# A two-helix minibinder against a signal recognition particle protein

The target was a signal recognition particle protein from Hyphomicrobiales, possibly a single domain of it.

Target sequence: MNKLVMIGMTFLLLGANAQAQDFEMMQLAQNLGDVLASEEPCGLTYDQDAIAAFIADKVPADDMGFNSDLSTMTMGASYMFANMSGSQKTAHCAQTERVAKSYGFIQ

Starting binder, 79 residues: SSSEKLFRAKILLFLLKFFFKLMQKLFKKLVKDDDGDDDKPEDNPDGGDWHDHDVDSLFLFAWQIFKSLLKLLQEDLSQ

Folding the sequences together gives this model.
Amino acid sequence: MNKLVMIGMTFLLLGANAQAQDFEMMQLAQNLGDVLASEEPCGLTYDQDAIAAFIADKVPADDMGFNSDLSTMTMGASYMFANMSGSQKTAHCAQTERVAKSYGFIQ
Amino acid sequence: SSSEKLFRAKILLFLLKFFFKLMQKLFKKLVKDDDGDDDKPEDNPDGGDWHDHDVDSLFLFAWQIFKSLLKLLQEDLSQ
């Protein structure tokens, strides 16, 4: 009885950790997708090896859905960028440059 | 108040996943319509032009809701 209860509680804790990782991966896909979608329209040029290194560091190797999630977020970000005013684009690109530098994609 | 925060976070996570799946379905539809080299004339069985505009509008709406849910959930979990 005691051991079955402890096993059950351990499974519940593992389930909560899985949900937290799903949330973190969705946030990463959204944030990275925005930065990637903004490269060309903001006149930036990212280091491709740095992008690959960032993915290798942040995305688990067994996450089979991340690239699909990233593609979805990148398209959403591109669509939003295209609907920005000129001043909104300027502000967005200034912030994108700061984030890309933080990610190591540019100097 | 902690039980209420946990319950709200579970509801927000469910809604987050729902809208994300909706975005993925709409994204697949938008990509299919942009191929241009379709073997089949399925783009427009019944008033397809209006449906294409509706798909764009729905994707943008779902994406904005998804981003709002992400932000709300992040704020709840950080406190």

The site lay on the target's helices, along two stretches, Q19 to Q30 and S68 to N83. It mixed methionines and aromatic rings with acidic and small polar side chains.

All structures and effects described here came from prediction, and none was confirmed by experiment. Each step made one or more replacements in the binder and was compared with the reference, the best design up to that point. The first reference was the starting binder, which had no reliably predicted position on the target.

## The binder's two helices

Step 1 combined M23F, L30R, L73Y and Q74L and was predicted to weaken binding. Helix 1 gained a ring and a positive charge, and helix 2 a ring and a leucine. Neither version docked convincingly, so contacts could not explain the loss.

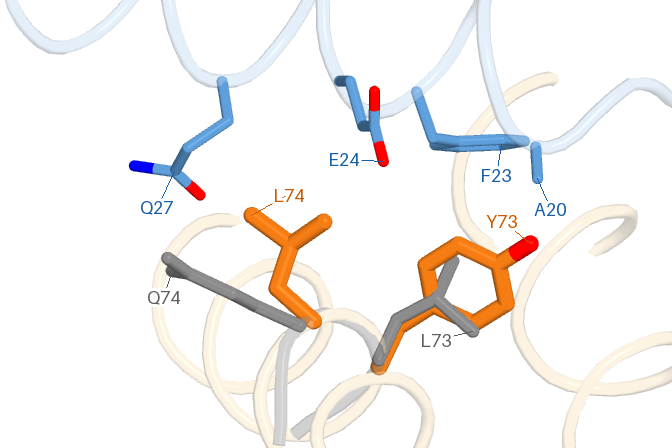
Q74L and L73Y near target F23 and Q27, with the old binder laid onto the new pose, old side chains in gray, new ones in orange and target residues in blue. Dashes in these pictures mark polar contacts in a single prediction; a bond that most other predictions lack is treated as absent in the text.

Step 2, with F20D, F59L, K67R and L73Q, was predicted to be harmful. It traded hydrophobic side chains for polar ones at binder positions 20 and 73, and the placement remained uncertain.

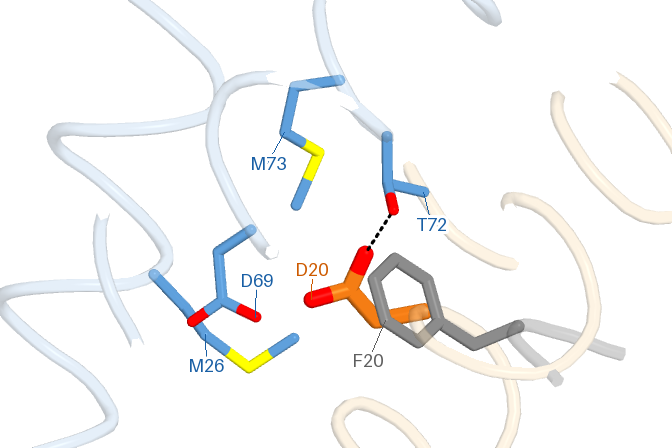
F20D beside target M26, D69, T72 and M73.

In step 3, L16N, F20K, D56I and L60M decreased predicted affinity. Helix 1 became more polar and helix 2 lost a charge, with no dependable interface to interpret.

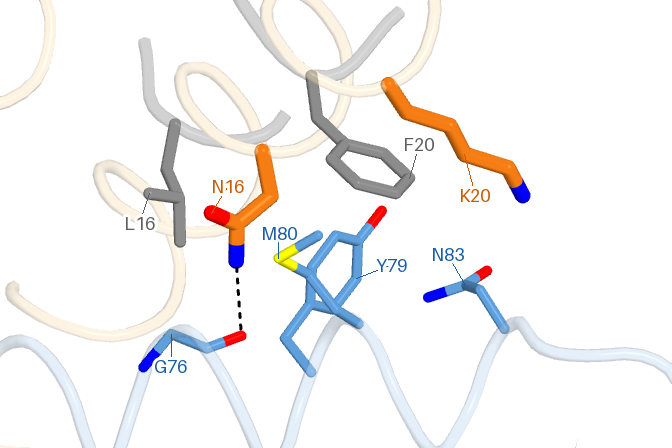
F20K and L16N near target G76, Y79, M80 and N83, with the old binder laid onto the new pose.

The step 4 design, carrying F20N, Q24R, L30I and F59H, was predicted to bind worse. Both phenylalanines gave way to more polar groups, but no trustworthy contacts showed whether that mattered.

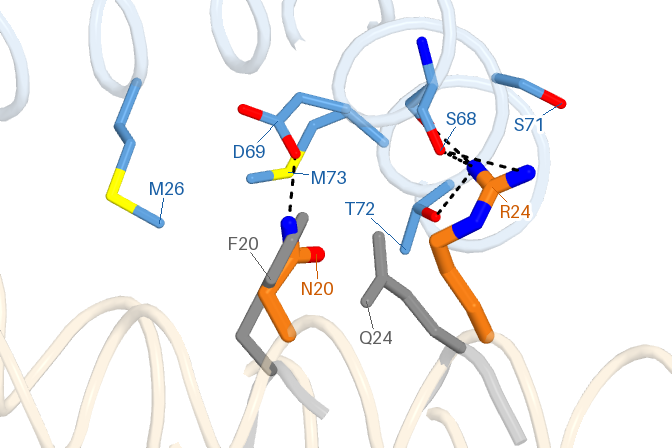
F20N and Q24R beside target M26, S68, D69, T72 and M73.

Step 5 introduced F59M, Q64A, L70F and Q74N and was predicted to be damaging. These helix 2 replacements mostly altered size and shape, and the binder still had no settled position.

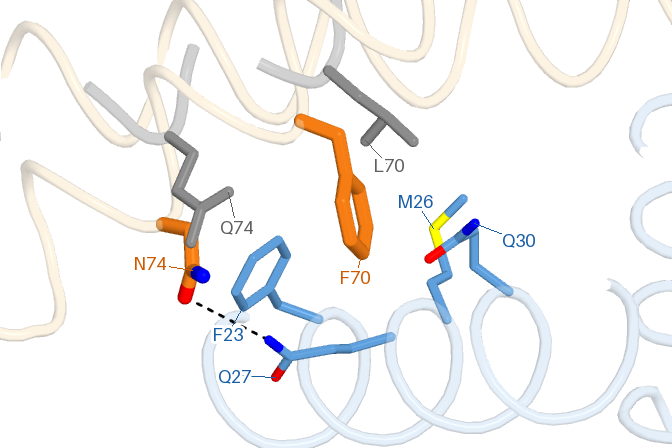
L70F and Q74N beside target F23, M26, Q27 and Q30.

K17Y, D56P, F59D and L70D, in step 6, were predicted to weaken binding. Proline can disrupt a helix, and aspartate is costly to bury, although neither explanation could be checked against a credible complex.

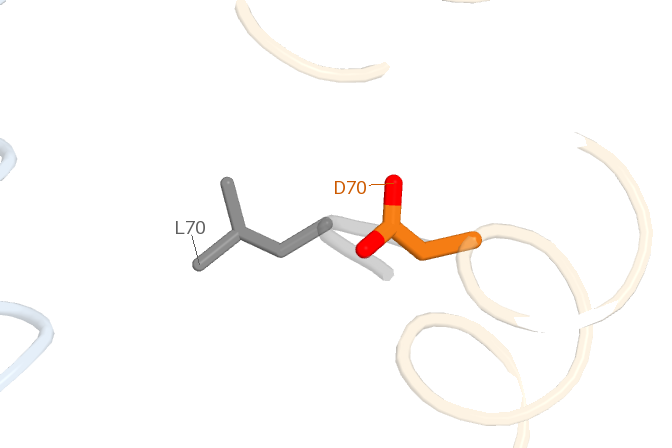
L70D, with the old binder laid onto the new pose and no target residue near enough to draw.

Step 7 tested L73W alone and was predicted to be harmful. The loss belonged to this enlargement on helix 2, but its structural cause stayed unclear.

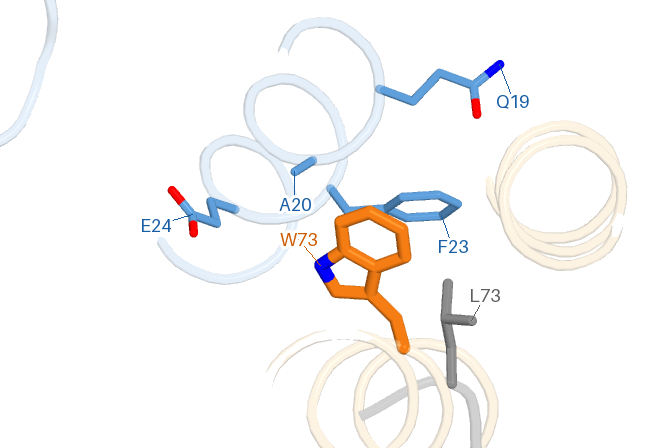
L73W beside target Q19, A20, F23 and E24.

With L30P, L60F, L73M and Q74I in step 8, predicted affinity decreased. Proline may have strained helix 1, though the unresolved docking left any of these replacements a possible cause.

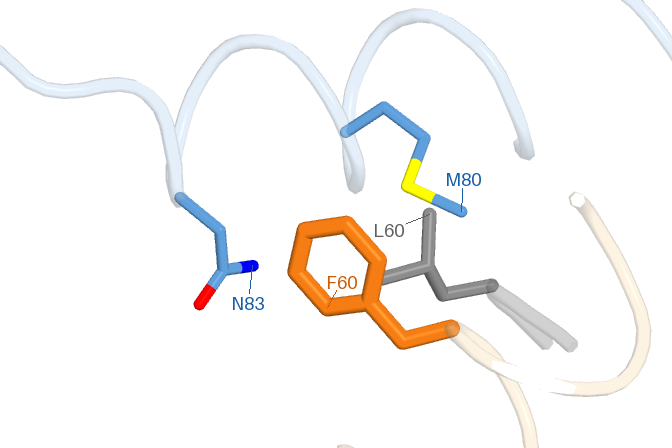
L60F near target M80 and N83, with the old binder laid onto the new pose.

Step 9 made K17E, F20I, F27L and F66L and was predicted to be damaging. It reversed a charge and swapped aromatic rings for smaller side chains, again without a reliable binding mode.

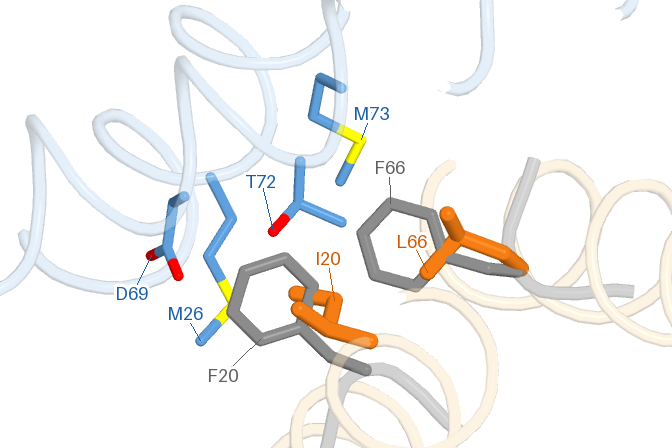
F20I and F66L beside target M26, D69, T72 and M73.

In step 10, D52L, V55L, L60M and Q64F left predicted affinity about the same. A more hydrophobic helix 2 did not settle the binder's placement, and the starting design remained the reference.

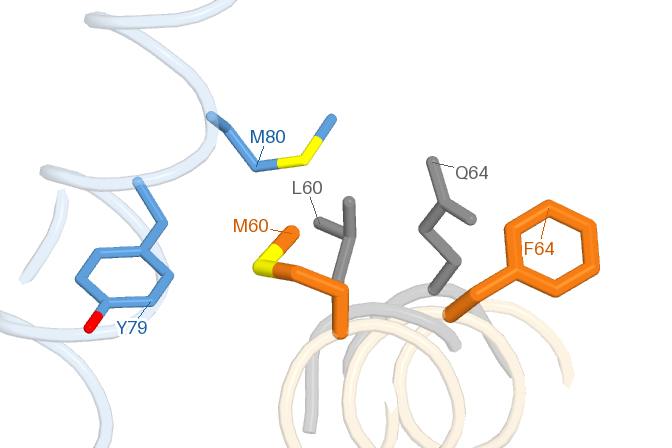
L60M and Q64F beside target Y79 and M80.

## The surface around target Q30 and D69

Step 11 made the single replacement W63Y and was predicted to strengthen binding greatly. Where the tryptophan design had no convincing position, the tyrosine design formed a defined interface. Binder Y63, in helix 2, lay against target Q30, M73, G76, A77 and M80 and hydrogen-bonded to Q30.

Glycine and alanine leave room on a helix surface, and the neighbouring methionines can mould around a ring. Tyrosine plausibly fitted this hollow better than the bulkier tryptophan, while offering a hydroxyl to the glutamine. This design became the reference.

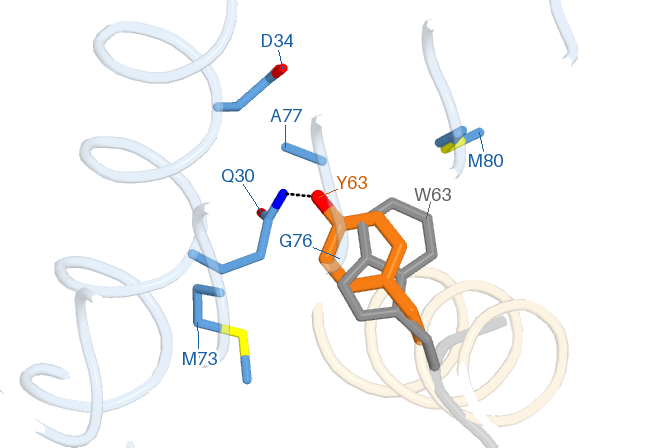
W63Y among target Q30, M73, G76, A77 and M80.

Step 12 added F20K, Q24K, F27Q and F66Y and was predicted to be advantageous. On helix 1, binder F20 had rested against target M26, D69 and M73, whereas K20 formed a salt bridge with D69. Binder Q24 had hydrogen-bonded to target D69; K24 paired with its charge and hydrogen-bonded to target S68, including its backbone, and T72. Binder F27 had covered target S71, T72 and M75, and Q27 kept the packing on T72 and M75 while hydrogen-bonding to S71 and T72.

On helix 2, binder Y66 retained the phenylalanine's contact with target M73 but lost those with M26 and Q30. Binder L13, K17 and L70 now reached target M26, while binder F59 left target T72 and binder L70 left target Q27.

The likely gain was a better match to the target's patch of acid and hydroxyl groups, although no single replacement could be credited. F20K had also been part of the unsuccessful step 3, so its company or the presence of binder Y63 may have mattered. All four replacements entered the reference.

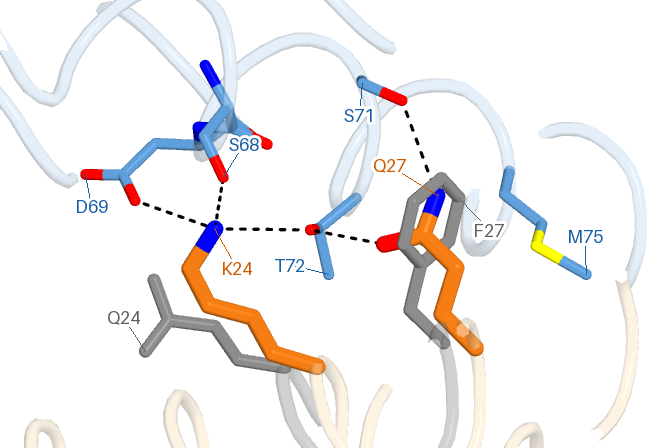
F27Q and Q24K beside target S68, D69, S71, T72 and M75.

## The flanks and centre of the interface

Step 13, with K10G, L60F, K67V and L77Q, was predicted to be tolerated, without improving on the reference. Binder F60 kept the leucine's contacts with target Y79 and M80 and extended to N83. Meanwhile, binder G10 lost a faint contact with target Q19, V67 kept target Q30 but released M80, and Q77 no longer engaged target F23. Hydrogen bonds from binder K24 to target T72 and binder Q74 to target Q27 also disappeared. Either these contacts mattered little or gains offset losses.

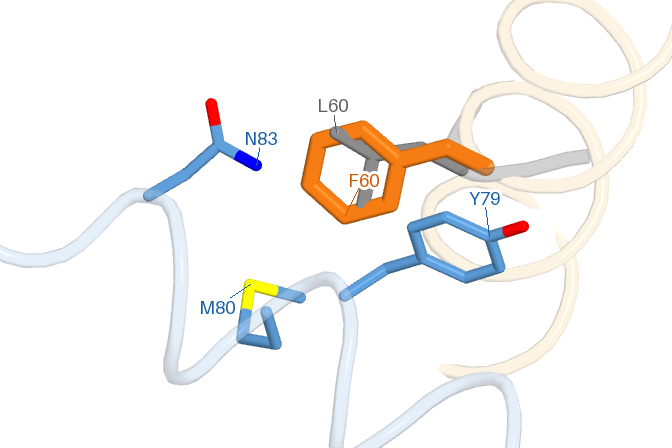
L60F beside target Y79, M80 and N83.

Q74S, in step 14, was predicted to be harmless but brought no gain. The glutamine on helix 2 had hydrogen-bonded to target Q27, while the shorter serine only grazed target F23 and Q27. That bond was apparently dispensable, perhaps because water can satisfy exposed amides equally well.

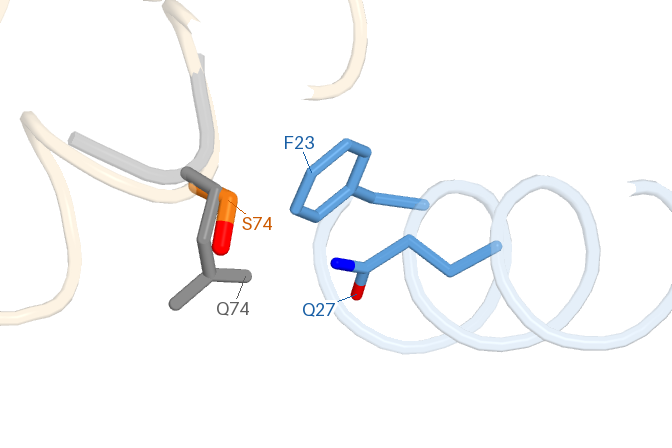
Q74S beside target F23 and Q27.

Step 15 made Q27E, and predicted affinity barely moved. The binder's glutamate preserved the glutamine's hydrogen bonds to target S71 and T72 and its packing on T72 and M75. Both side chains have similar reach and can accept bonds from hydroxyls, which probably mattered more than charge. The reference kept glutamine.

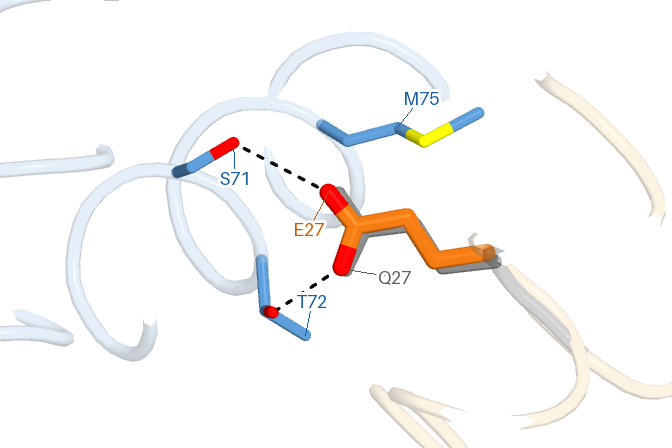
Q27E beside target S71, T72 and M75.

K67R, in step 16, was predicted to be neutral and was not retained. Arginine lay along target Q30 and M80 just as lysine had. Neither formed a salt bridge, so their contribution here seemed to be packing.

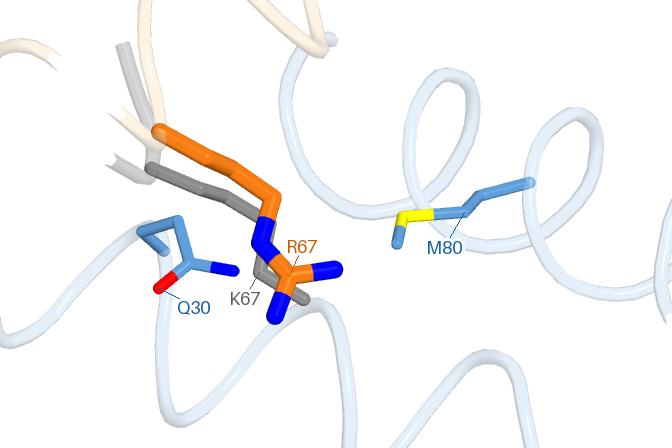
K67R beside target Q30 and M80.

The step 17 design, with L60M, was predicted to bind about as well as the reference, which stayed unchanged. Methionine kept the leucine's contacts with target Y79 and M80 and added N83, as phenylalanine had in step 13. Reaching that polar residue with a hydrophobic side chain seemed to offer little.

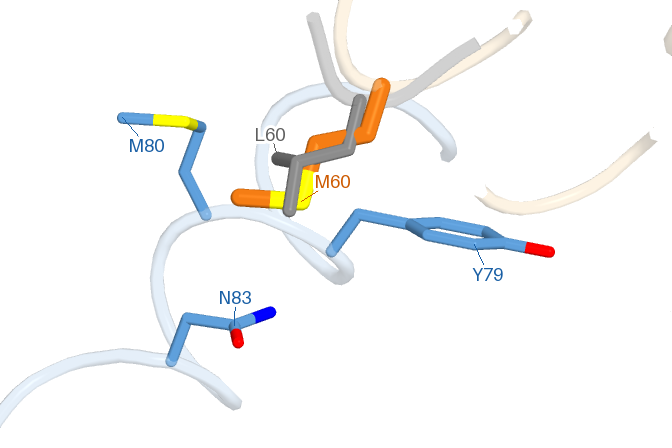
L60M beside target Y79, M80 and N83.

Step 18 combined K17R, Q27E, D56I and Q64V and was predicted to be tolerated, with no advantage. Binder R17 kept the salt bridge to target D22, exchanging packing on M26 for a hydrogen bond to Q19. Binder E27 behaved as in step 15. Binder I56 still touched target Y79 but lacked the aspartate's hydrogen bond, and position 64 only brushed target M80 in either form. These exchanges were apparently minor or balanced, and none was kept.

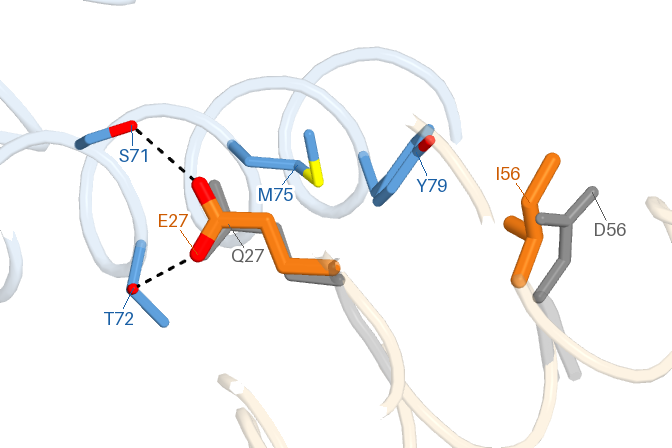
Q27E and D56I beside target S71, T72, M75 and Y79.

Step 19, with L13F, L30A, F59T and Y63F, was predicted to be severely damaging. Binder F63 occupied the same hollow as tyrosine but, lacking the hydroxyl, lost the hydrogen bond to target Q30. Binder T59 still touched target M75 and Y79 but no longer covered G76, and binder A30 fell short of target M75. Binder F13 kept target Q19 while shifting from M26 to F23.

The missing hydroxyl fitted the lesson of step 11, but thinner packing around target M75 and G76 could equally have caused the loss. The reference stood.

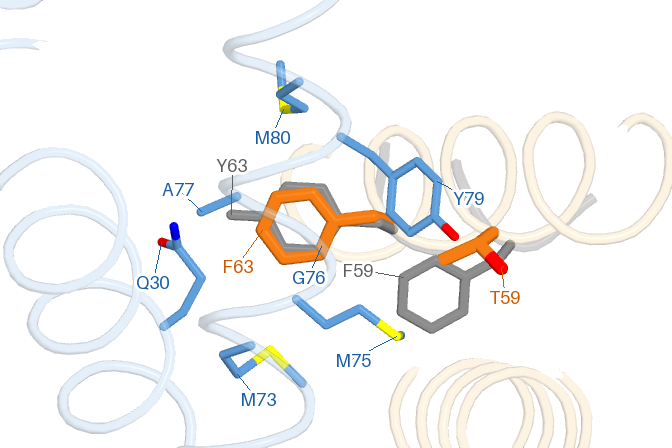
Y63F and F59T among target Q30, M73, M75, G76, Y79 and M80.

## The whole interface

The best design came from step 12 and carried F20K, Q24K, F27Q, W63Y and F66Y. It had a confidently modelled interface and was predicted to bind far better than the start.

Final binder: SSSEKLFRAKILLFLLKFFKKLMKKLQKKLVKDDDGDDDKPEDNPDGGDWHDHDVDSLFLFAYQIYKSLLKLLQEDLSQ

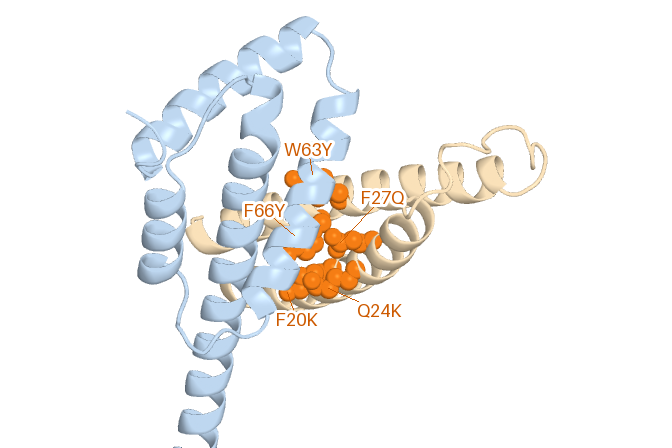
The final complex, with the target in pale blue, the binder in pale orange and side chains that differ from the start as orange spheres.

The predictions favored, most clearly, tyrosine at binder position 63, filling the hollow over target G76 and A77 and bonding to Q30. Hydrophobic side chains completed the interface: binder F59, L60 and L30 around target M75, Y79 and M80, binder M23 and Y66 on target M73, and binder L13, L16 and L70 around target M26. Their individual contributions were not established.

At the polar patch, the predictions favored a combination of lysines at binder positions 20 and 24, facing target D69, and glutamine or glutamate at 27, facing target S71 and T72. Lysine or arginine at binder position 17 paired with target D22, and binder positions 60, 67 and 74 tolerated the alternatives tested. The predictions argued against tryptophan at 63, and against a set of replacements that removed the hydroxyl there while shrinking the side chains at 30 and 59.